Mutating a minibinder against a Bacteroides DUF5043 protein

The target is a DUF5043 domain-containing protein from Bacteroides.

Target sequence: MLFCAFYLSAQTYYYTTNKTFTESGYTYQCDVQPSDLVRLYNKENQLTYAKWLFKDTGKEPPMSYNINDVEEDTWTKRKCYSIINEAFSNAEKQRMKGRELGICLYIDSDTGKVIEVDFDFLSTEPFATIPVSVYRKIELELKKNIWFVPTAEGKKMNFLIRMWSQEIGATLTAD

Starting binder sequence: GEREARREIRRLVAELARLAGEGAPNEEVEAVLKQIVDIAQAYPNLYKYLFDVFVLVRRYDRRR

A model of the two together, with the target as the first chain:
């Protein structure tokens, strides 16, 4: 065995407490719950904790409210997976095997553009060892390359959400 | 074992959904969250249930 395998690599965990990351040209925020749940997002995001409301009344829909808020398509899921899978090195992907990164897209209900992105993971997971700049790059790529077509029902809401979790490097099964 | 842990994490996710729907106190919600996280960390094949947790926590936060 190589001596490199004998030495444990010290990994920096960046997201262990509530913290603001001031970088060159952008600012990120991580909110860490006592349960170790991390929410990581662009500090300029307005929707992370916003209520989901009908635009015309300002009222919350009931918990059981379930609508087709965007038109079905054949490409957005695949492209989202690709953008995220390509953001990590092979070494990082190996550390992340068996773990899933949570992604939340906020979508403009009128235009269908992705306007904000949040990430969810545990403070003790390999995702917590990834520099904020990688998450920033994913945010920018998603906002640049992903869009939806809102339905009439979707346009009634103040914003739309798409959430999923993803094991990095896993091949999306052909639909 | 893992089968018992799967039953327990499913129960806890259902409990979390009930508490979130009721607007339960933060302490009660957090206690259930901690149990779910502990199971998922102990049993990697059950990690997928954390997605349900992420969804429920966001809905709970938005109702506050």
């Amino acid at each position: 065995m190589l001596f490199c395998a004998f030495y444990l690599s010290a990994q920096t965990y960046y997201y262990t407490t509530n913290k603001t990351f001031t970088e060159s040209g952008y600012t990120y925020q991580c909110d860490v719950q006592p349960s170790d749940l991390v929410r990581l997002y662009n500090k300029e995001n307005q929707l992370t904790y916003a209520k989901w409301l009908f635009k015309d009344t300002g009222k919350e829909p009931p918990m059981s409210y379930n609508i087709n808020d965007v038109e079905e398509d054949t490409w957005t899921k695949r492209k989202c997976y690709s953008i995220i899978n390509e953001a990590f090195s092979n070494a990082e992907k190996q550390r992340m095997k068996g773990r899933e990164l949570g992604i939340c897209l906020y979508i403009d209900s009128d235009t269908g553009k992705v306007i904000e992105v949040d990430f969810d993971f545990l403070s003790t997971e390999p995702f917590a060892t990834i520099p904020v700049s990688v998450y920033r790059k994913i945010e920018l790529e998603l906002k640049k390359n992903i869009w939806f077509v809102p339905t009439a029902e979707g346009k009634k809401m103040n914003f739309l959400i798409r959430m999923w979790s993803q094991e990095i490097g896993a091949t999306l099964t052909a639909d | 074992g893992e089968r018992e842990a799967r039953r327990e994490i499913r129960r806890l996710v259902a409990e979390l959904a009930r508490l979130a729907g009721e607007g339960a106190p933060n302490e009660e919600v957090e206690a259930v969250l901690k149990q779910i996280v502990d199971i998922a960390q102990a049993y990697p094949n059950l990690y997928k249930y954390l997605f349900d947790v992420f969804v429920l926590v966001r809905r709970y936060d938005r109702r506050r």

All structures and binding effects described here are computed predictions, and none has been measured in an experiment.

Q: Is the V53A and F54Y variant predicted to bind worse than the starting design, our first reference?

A: Yes, worse, so the reference stays. Binder Phe54, on helix 3, lies against target strand residues Leu37, Gly102, Asp120 and Phe121, while binder Val53 only grazes that leucine. The variant cannot be placed reliably on the target. An added hydroxyl may suit the site poorly, but the smaller alanine could also contribute.

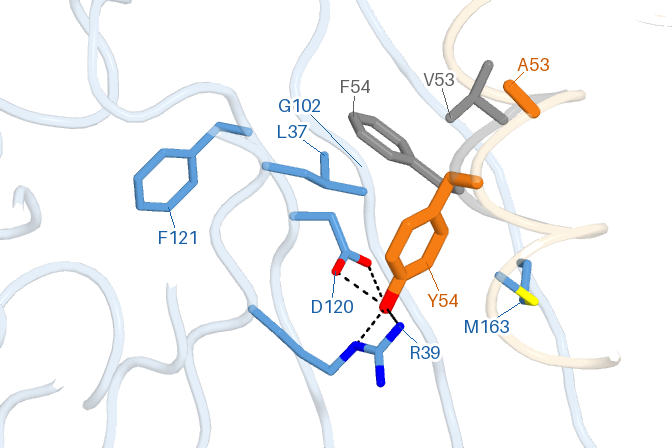
F54Y and V53A near target Leu37, Gly102, Asp120 and Phe121, with old side chains in gray, new ones in orange and target residues in blue. Dashes in these pictures mark polar contacts in a single prediction; the text counts only contacts that most of the models share.

Q: Is the F54H and D61W variant a poorer predicted binder than the reference?

A: Yes, a poorer binder, and it is set aside. Histidine puts a smaller, more polar ring in place of binder Phe54. Tryptophan replaces binder Asp61, which forms a salt bridge with target Arg39 and touches target Tyr49. Either change could hurt, and there is no dependable model of the complex to separate them.

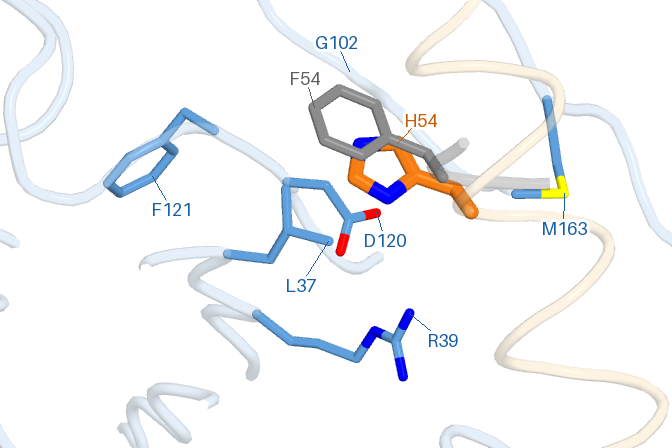
F54H among target Leu37, Gly102, Asp120 and Phe121.

Q: Does combining V37I with R58Y raise predicted binding?

A: It doesn't; it lowers it sharply. In the reference, binder Arg58 forms salt bridges with target Asp118 and Asp120 and a hydrogen bond with target Tyr106. Binder Val37, on helix 2, meets target Leu37 and Leu122. The variant's placement is uncertain. Losing the positive charge looks more disruptive than adding a methyl group, though this step does not isolate it.

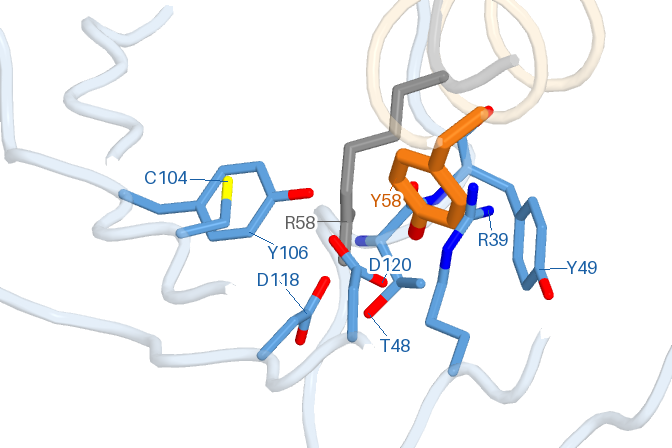
R58Y overlaid on the reference pose, near target Tyr106, Asp118 and Asp120.

Q: Do K34M and F51Y compromise modelled binding?

A: Yes, severely, and no convincing bound arrangement emerges. Binder Lys34 only brushes target Ser35 and Asp36, whereas binder Phe51 rests along the target strand at Met163, Trp164 and Ser165. Tyrosine's hydroxyl may be hard to accommodate there, although removing the lysine's charge could matter too.

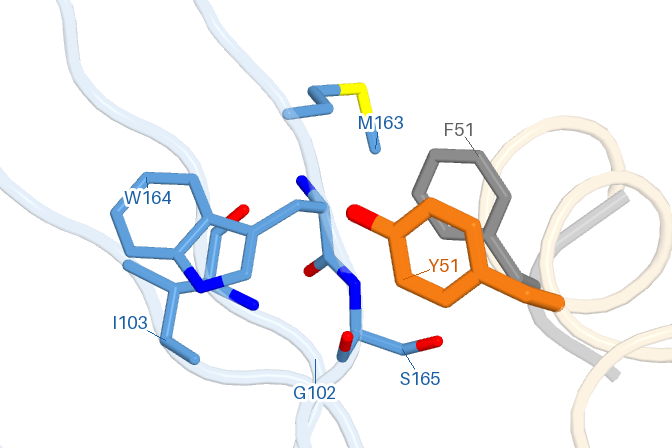
F51Y overlaid on the reference pose, beside target Met163, Trp164 and Ser165.

Q: Should Y47D be considered a downgrade in predicted binding?

A: No, a large upgrade, and it becomes the reference. Binder Tyr47 lies against target loop residues Arg99, Glu100 and Glu125, hydrogen bonding to the last. Aspartate instead forms a salt bridge with Arg99 and a hydrogen bond to the Glu100 backbone, which apparently outweigh having the negative Glu125 nearby.

Target Arg99 also gains a hydrogen bond to the backbone of binder Ala40 and contact with binder Pro44. Further along, target Leu37 trades its packing with binder Leu33 and Val37 for binder Val57, so one mutation adjusts contacts well beyond its own position.

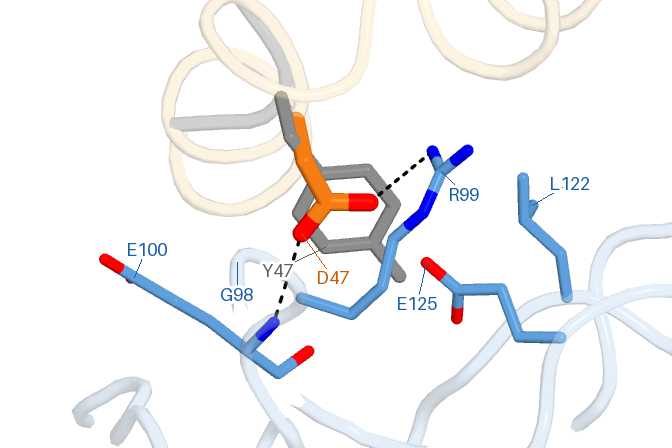
Y47D beside target Arg99, Glu100 and Glu125.

Q: A quick check on R59Q with R64Q: predicted gain, loss or wash?

A: A gain, and both mutations carry forward. Binder Arg59 leans on target Met63, while its replacement has no lasting partner. At the binder's tail, Arg64 has no stable contact and Gln64 just reaches target Lys51. These contacts do not explain the gain, though less positive charge near that lysine might help.

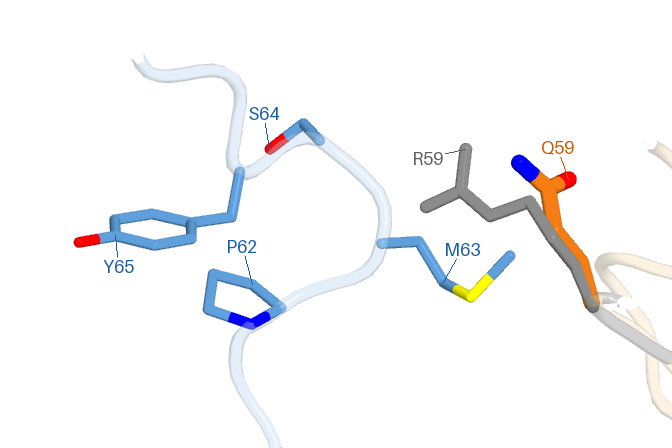
R59Q near target Pro62, Met63, Ser64 and Tyr65.

Q: Is the K34V and R58K variant expected to bind worse than the reference?

A: Yes, far worse, with no trustworthy pose. Lysine keeps the charge of binder Arg58 but offers less reach and fewer hydrogen bonds toward target Tyr106, Asp118 and Asp120. Binder Lys34 only skims target Pro34 and Ser35, yet valine removes its charge and is less comfortable in a helix. The loss cannot be assigned to either mutation alone.

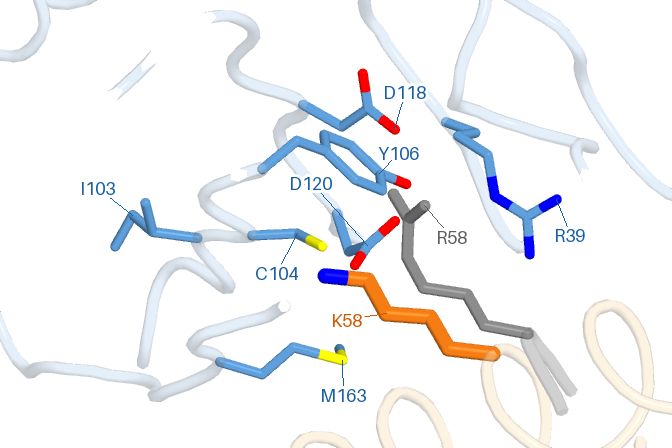
R58K overlaid on the reference pose, near target Tyr106, Asp118 and Asp120.

Q: Does D47R make a poorer binder in the predictions?

A: Yes, a much poorer one. Binder Asp47 pairs with target Arg99 and hydrogen bonds to the target Glu100 backbone. Arginine still touches Arg99 but loses both bonds and brings two positive charges together. Binder Pro44 also loses contact with Arg99. These changes plausibly account for the drop in this particular sequence, though their cost may depend on the rest of the binder.

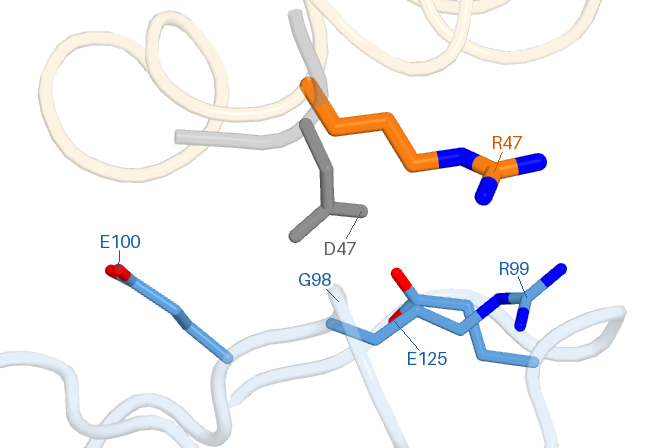
D47R beside target Gly98, Arg99, Glu100 and Glu125.

Q: Does F51N together with R62V raise computed binding?

A: It doesn't; it lowers it greatly, leaving the bound position unresolved. Asparagine takes away the ring that binder Phe51 lays along target Met163, Trp164 and Ser165. Valine's side chain cannot reproduce the hydrogen bonds from binder Arg62 to target Tyr106 and the target backbone at Leu47 and Ala50. Both losses may contribute.

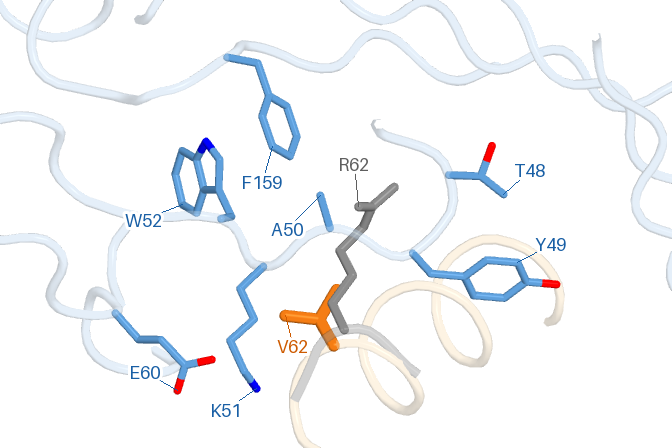
R62V overlaid on the reference pose, near target Tyr49, Ala50, Trp52 and Phe159.

Q: Is predicted binding compromised by K34N and V37W?

A: Yes, heavily. Binder Val37 sits against target Leu122, and the much larger tryptophan may crowd that junction. Binder Lys34 makes only glancing contact with target Pro34 and Ser35, but asparagine is a weaker helix former. Without a reliable structure for the complex, both explanations are tentative.

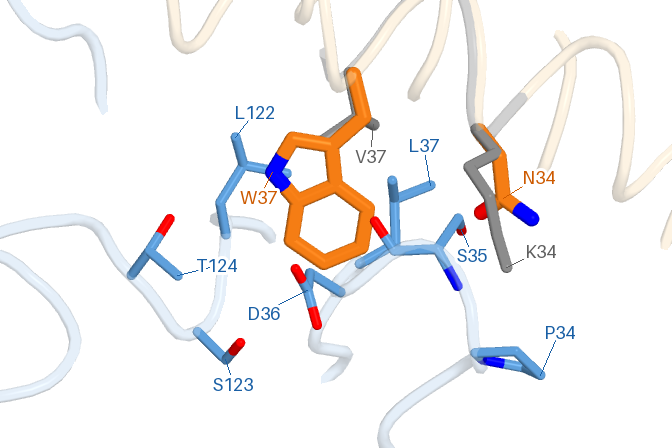
V37W and K34N overlaid on the reference pose, near target Pro34, Ser35, Leu37 and Leu122.

Q: Should we count F51M as a predicted downgrade from the reference?

A: Yes, a downgrade, so binder Phe51 stays. Methionine reaches the same target residues, Met163, Trp164 and Ser165, so the contacts alone do not explain the result. A flat, rigid ring may cover this stretch of strand better than a flexible chain does.

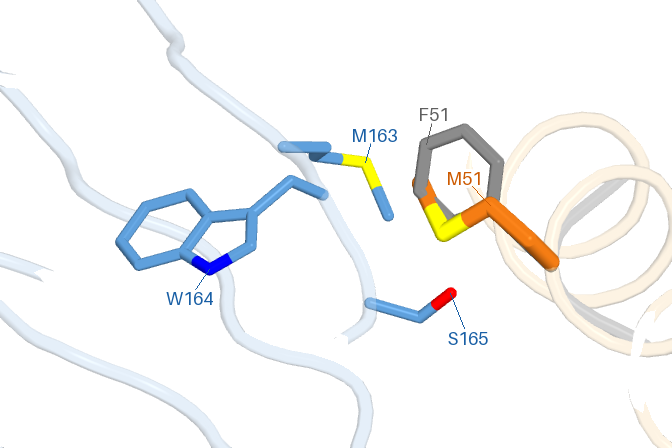
F51M against target Met163, Trp164 and Ser165.

Q: How does R63V come out in the predictions: gain, loss or wash?

A: A loss. Binder Arg63, at the end of helix 3, touches target Met63, and so does valine. With no change of partner to point to, the cause is unclear. Valine's shorter reach or lower preference for helices could be involved.

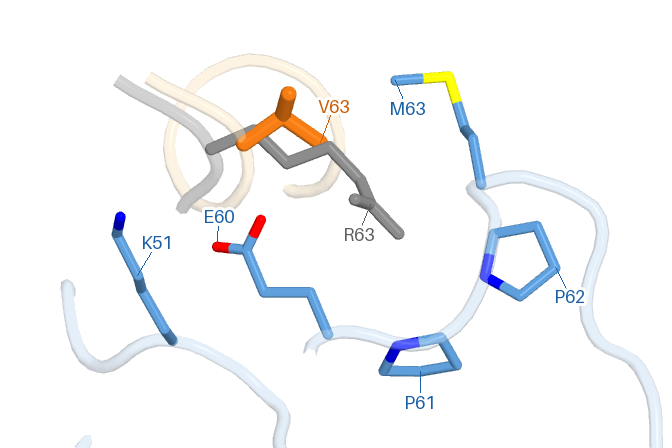
R63V near target Lys51, Glu60, Pro61 and Met63.

Q: Is the D47H and V57D variant modelled as worse at binding than the reference?

A: Yes, far worse. Binder His47 keeps the hydrogen bond to the target Glu100 backbone and adds one to target Glu125, but gives up the salt bridge with target Arg99. Binder Val57 lightly touches target Gln33, Leu37 and Arg39, and aspartate there gains a salt bridge with that arginine.

Meanwhile, binder Pro44, Phe54 and Arg62 lose their respective contacts with target Arg99, Phe121 and Tyr106. The new polar bonds seem too little to offset this wider disturbance.

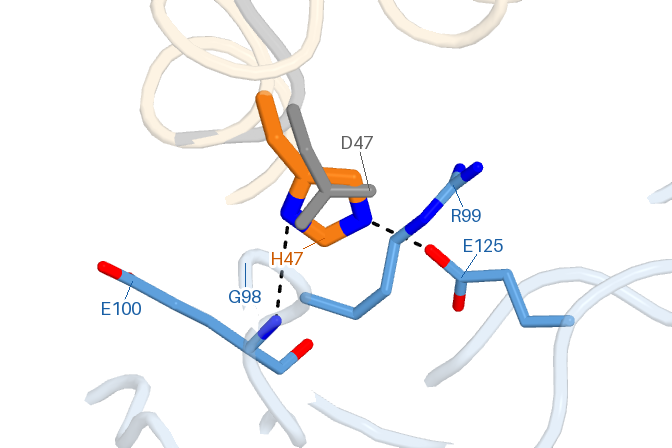
D47H beside target Arg99, Glu100 and Glu125.

Q: Is the E30Q and L33A variant predicted to be a poorer binder of the target?

A: No, it is a better one, and it becomes the reference. Binder Glu30 rests on target Pro34. Glutamine keeps that contact and hydrogen bonds to target Gln33 and Ser35, including the serine's backbone, perhaps because its amide can both donate and accept. Binder Leu33 grazes target Gln33 and Ser35, and alanine grazes only the serine.

Binder Lys34 also gains a salt bridge with target Asp36, and binder Val53 settles against target Leu37. The smaller alanine may allow a closer fit, but the credit belongs to the pair.

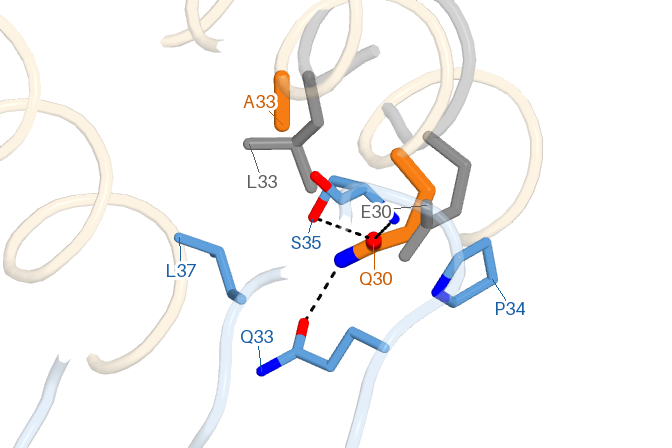
E30Q and L33A beside target Gln33, Pro34, Ser35 and Leu37.

Q: Do Q30V and R62M raise expected binding?

A: They don't; they lower it substantially. Valine keeps binder Gln30's contact with target Pro34 but none of its hydrogen bonds. Methionine exchanges binder Arg62's hydrogen bonds to target Tyr106 and the Ala50 backbone for packing against target Trp52 and Phe159. Binder Ala40 also loses its bond to target Arg99. Nonpolar contact appears a poor substitute in at least one of the mutated positions.

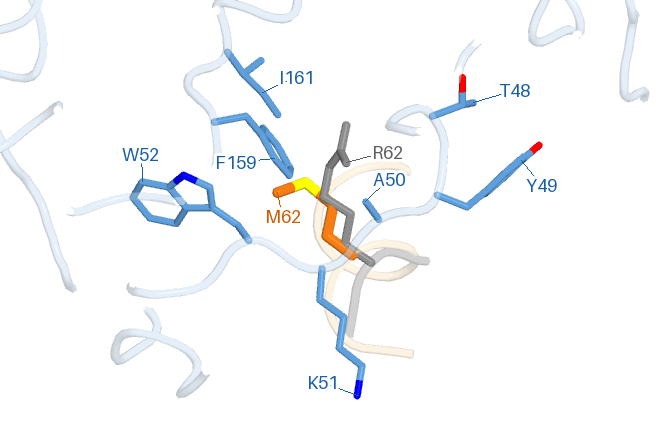
R62M near target Ala50, Trp52 and Phe159.

Q: Does pairing F51I with F54W compromise binding in the model?

A: No, predicted binding is about the same, and the reference is unchanged. Binder Ile51 covers target Met163, Trp164 and Ser165, while binder Trp54 meets target Leu37, Gly102, Asp120 and Phe121, just as the phenylalanines do. These sites seem to allow some other hydrophobic shapes, although a gain at one could mask a loss at the other.

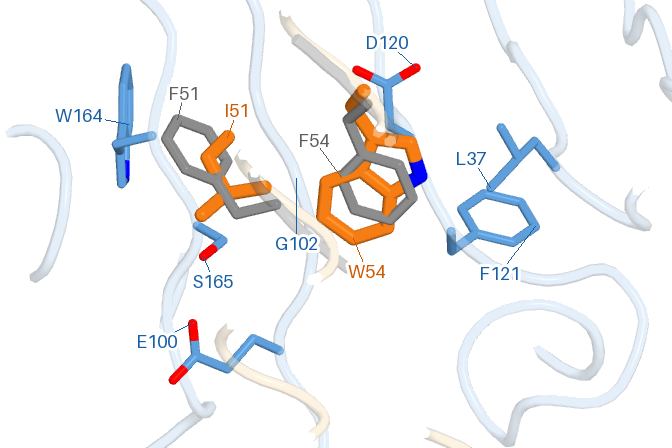
F54W and F51I against target Leu37, Gly102, Phe121, Trp164 and Ser165.

Q: Would R58F with R63N be a downgrade in computed binding?

A: Yes, a large one, and the variant finds no clear seat on the target. Phenylalanine cannot replace binder Arg58's salt bridges with target Asp118 and Asp120, a likely source of the loss. Asparagine may add to it, since binder Arg63 touches target Met63, hydrogen bonds to the target Pro61 backbone and engages target Lys51 through its own backbone.

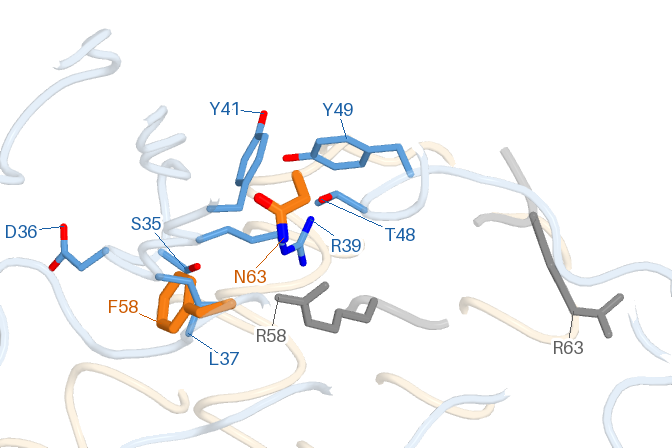
R58F and R63N overlaid on the reference pose, with target Leu37, Arg39, Tyr41 and Tyr49.

Q: A quick check on D47R with R58K: predicted gain, loss or wash?

A: A wash, so the reference stands. Binder Lys58 retains the salt bridges with target Asp118 and Asp120 but loses the hydrogen bond to target Tyr106. Binder Arg47 gives up aspartate's bonds and sits near the like charge of target Arg99, yet finds a hydrogen bond to the target Gly98 backbone. Binder Arg62 picks up target Ile161, while binder Ala40 and Val53 lose contacts.

Both mutations appear in much poorer variants above, and the contacts do not fully explain the difference. The new backbone bond, the retained binder Lys34 or the presence of E30Q and L33A may help.

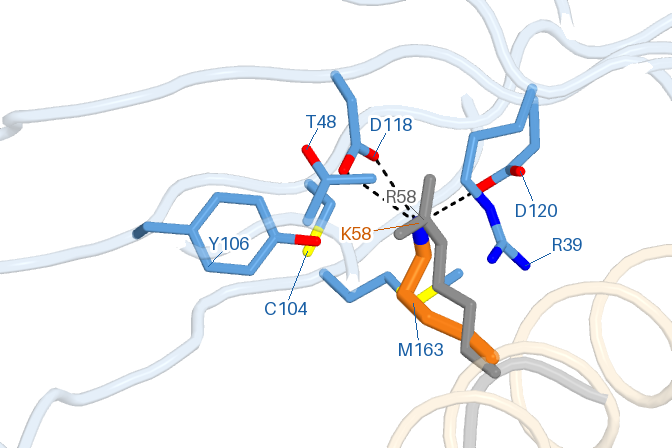
R58K near target Arg39, Tyr106, Asp118 and Asp120.

Q: Is the L50Y variant predicted to bind worse than the reference?

A: Yes, far worse. Binder Leu50 nestles against target Leu122. Tyrosine also reaches target Leu37 and Phe121 and hydrogen bonds to the target Asp120 backbone. However, binder Phe54 loses target Leu37 while gaining target Met163, binder Gln30 stops packing against target Gln33, and binder Ala40 loses its bond to target Arg99. The larger ring probably makes its contacts at the expense of the surrounding fit.

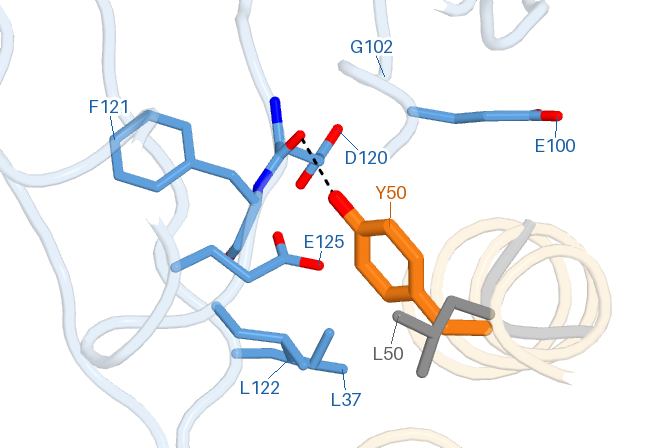
L50Y among target Leu37, Asp120, Phe121 and Leu122.

The best design of the series carries E30Q, L33A, Y47D, R59Q and R64Q. It is predicted to bind far better than the start, and its interface is modelled with confidence.

Final binder sequence: GEREARREIRRLVAELARLAGEGAPNEEVQAVAKQIVDIAQAYPNLDKYLFDVFVLVRQYDRRQ

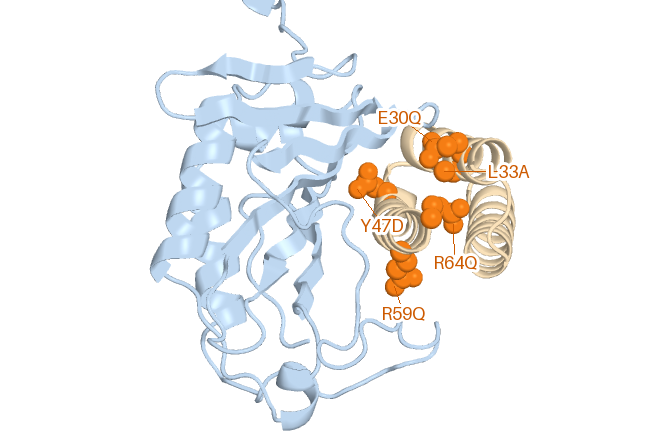
The whole final complex, with the target in pale blue, the binder in pale orange and side chains that differ from the start as orange spheres.

Against this target, the predictions favor a hydrophobic center fitted to the strands. On the binder, that means Phe51 along target Met163 to Ser165, Phe54 over target Leu37 and Gly102, and the modestly sized Val37 and Leu50 against target Leu122. Isoleucine at 51 with tryptophan at 54 is a comparable combination.

Around that center, they favor matched polar partners. Binder position 58 does best with a positive charge for target Asp118 and Asp120. Position 47 favors aspartate facing target Arg99, the clearest gain from a single mutation, although arginine is tolerated in one combination. Binder Gln30, alongside Ala33, supplies hydrogen bonds to target Gln33 and Ser35. The favored design also keeps binder Lys34 and Asp61 paired with target Asp36 and Arg39, retains binder Arg62 and Arg63 against the target's loops, and has neutral glutamines at binder positions 59 and 64.

The predictions argue against tyrosine at binder position 50, methionine at 51 and valine at 63. Paired mutations also suggest avoiding aromatic rings at 58, great bulk at 37, more polar side chains at 51 and 54, and nonpolar ones at 62. An added contact seems to help only when the rest of the interface can accommodate it.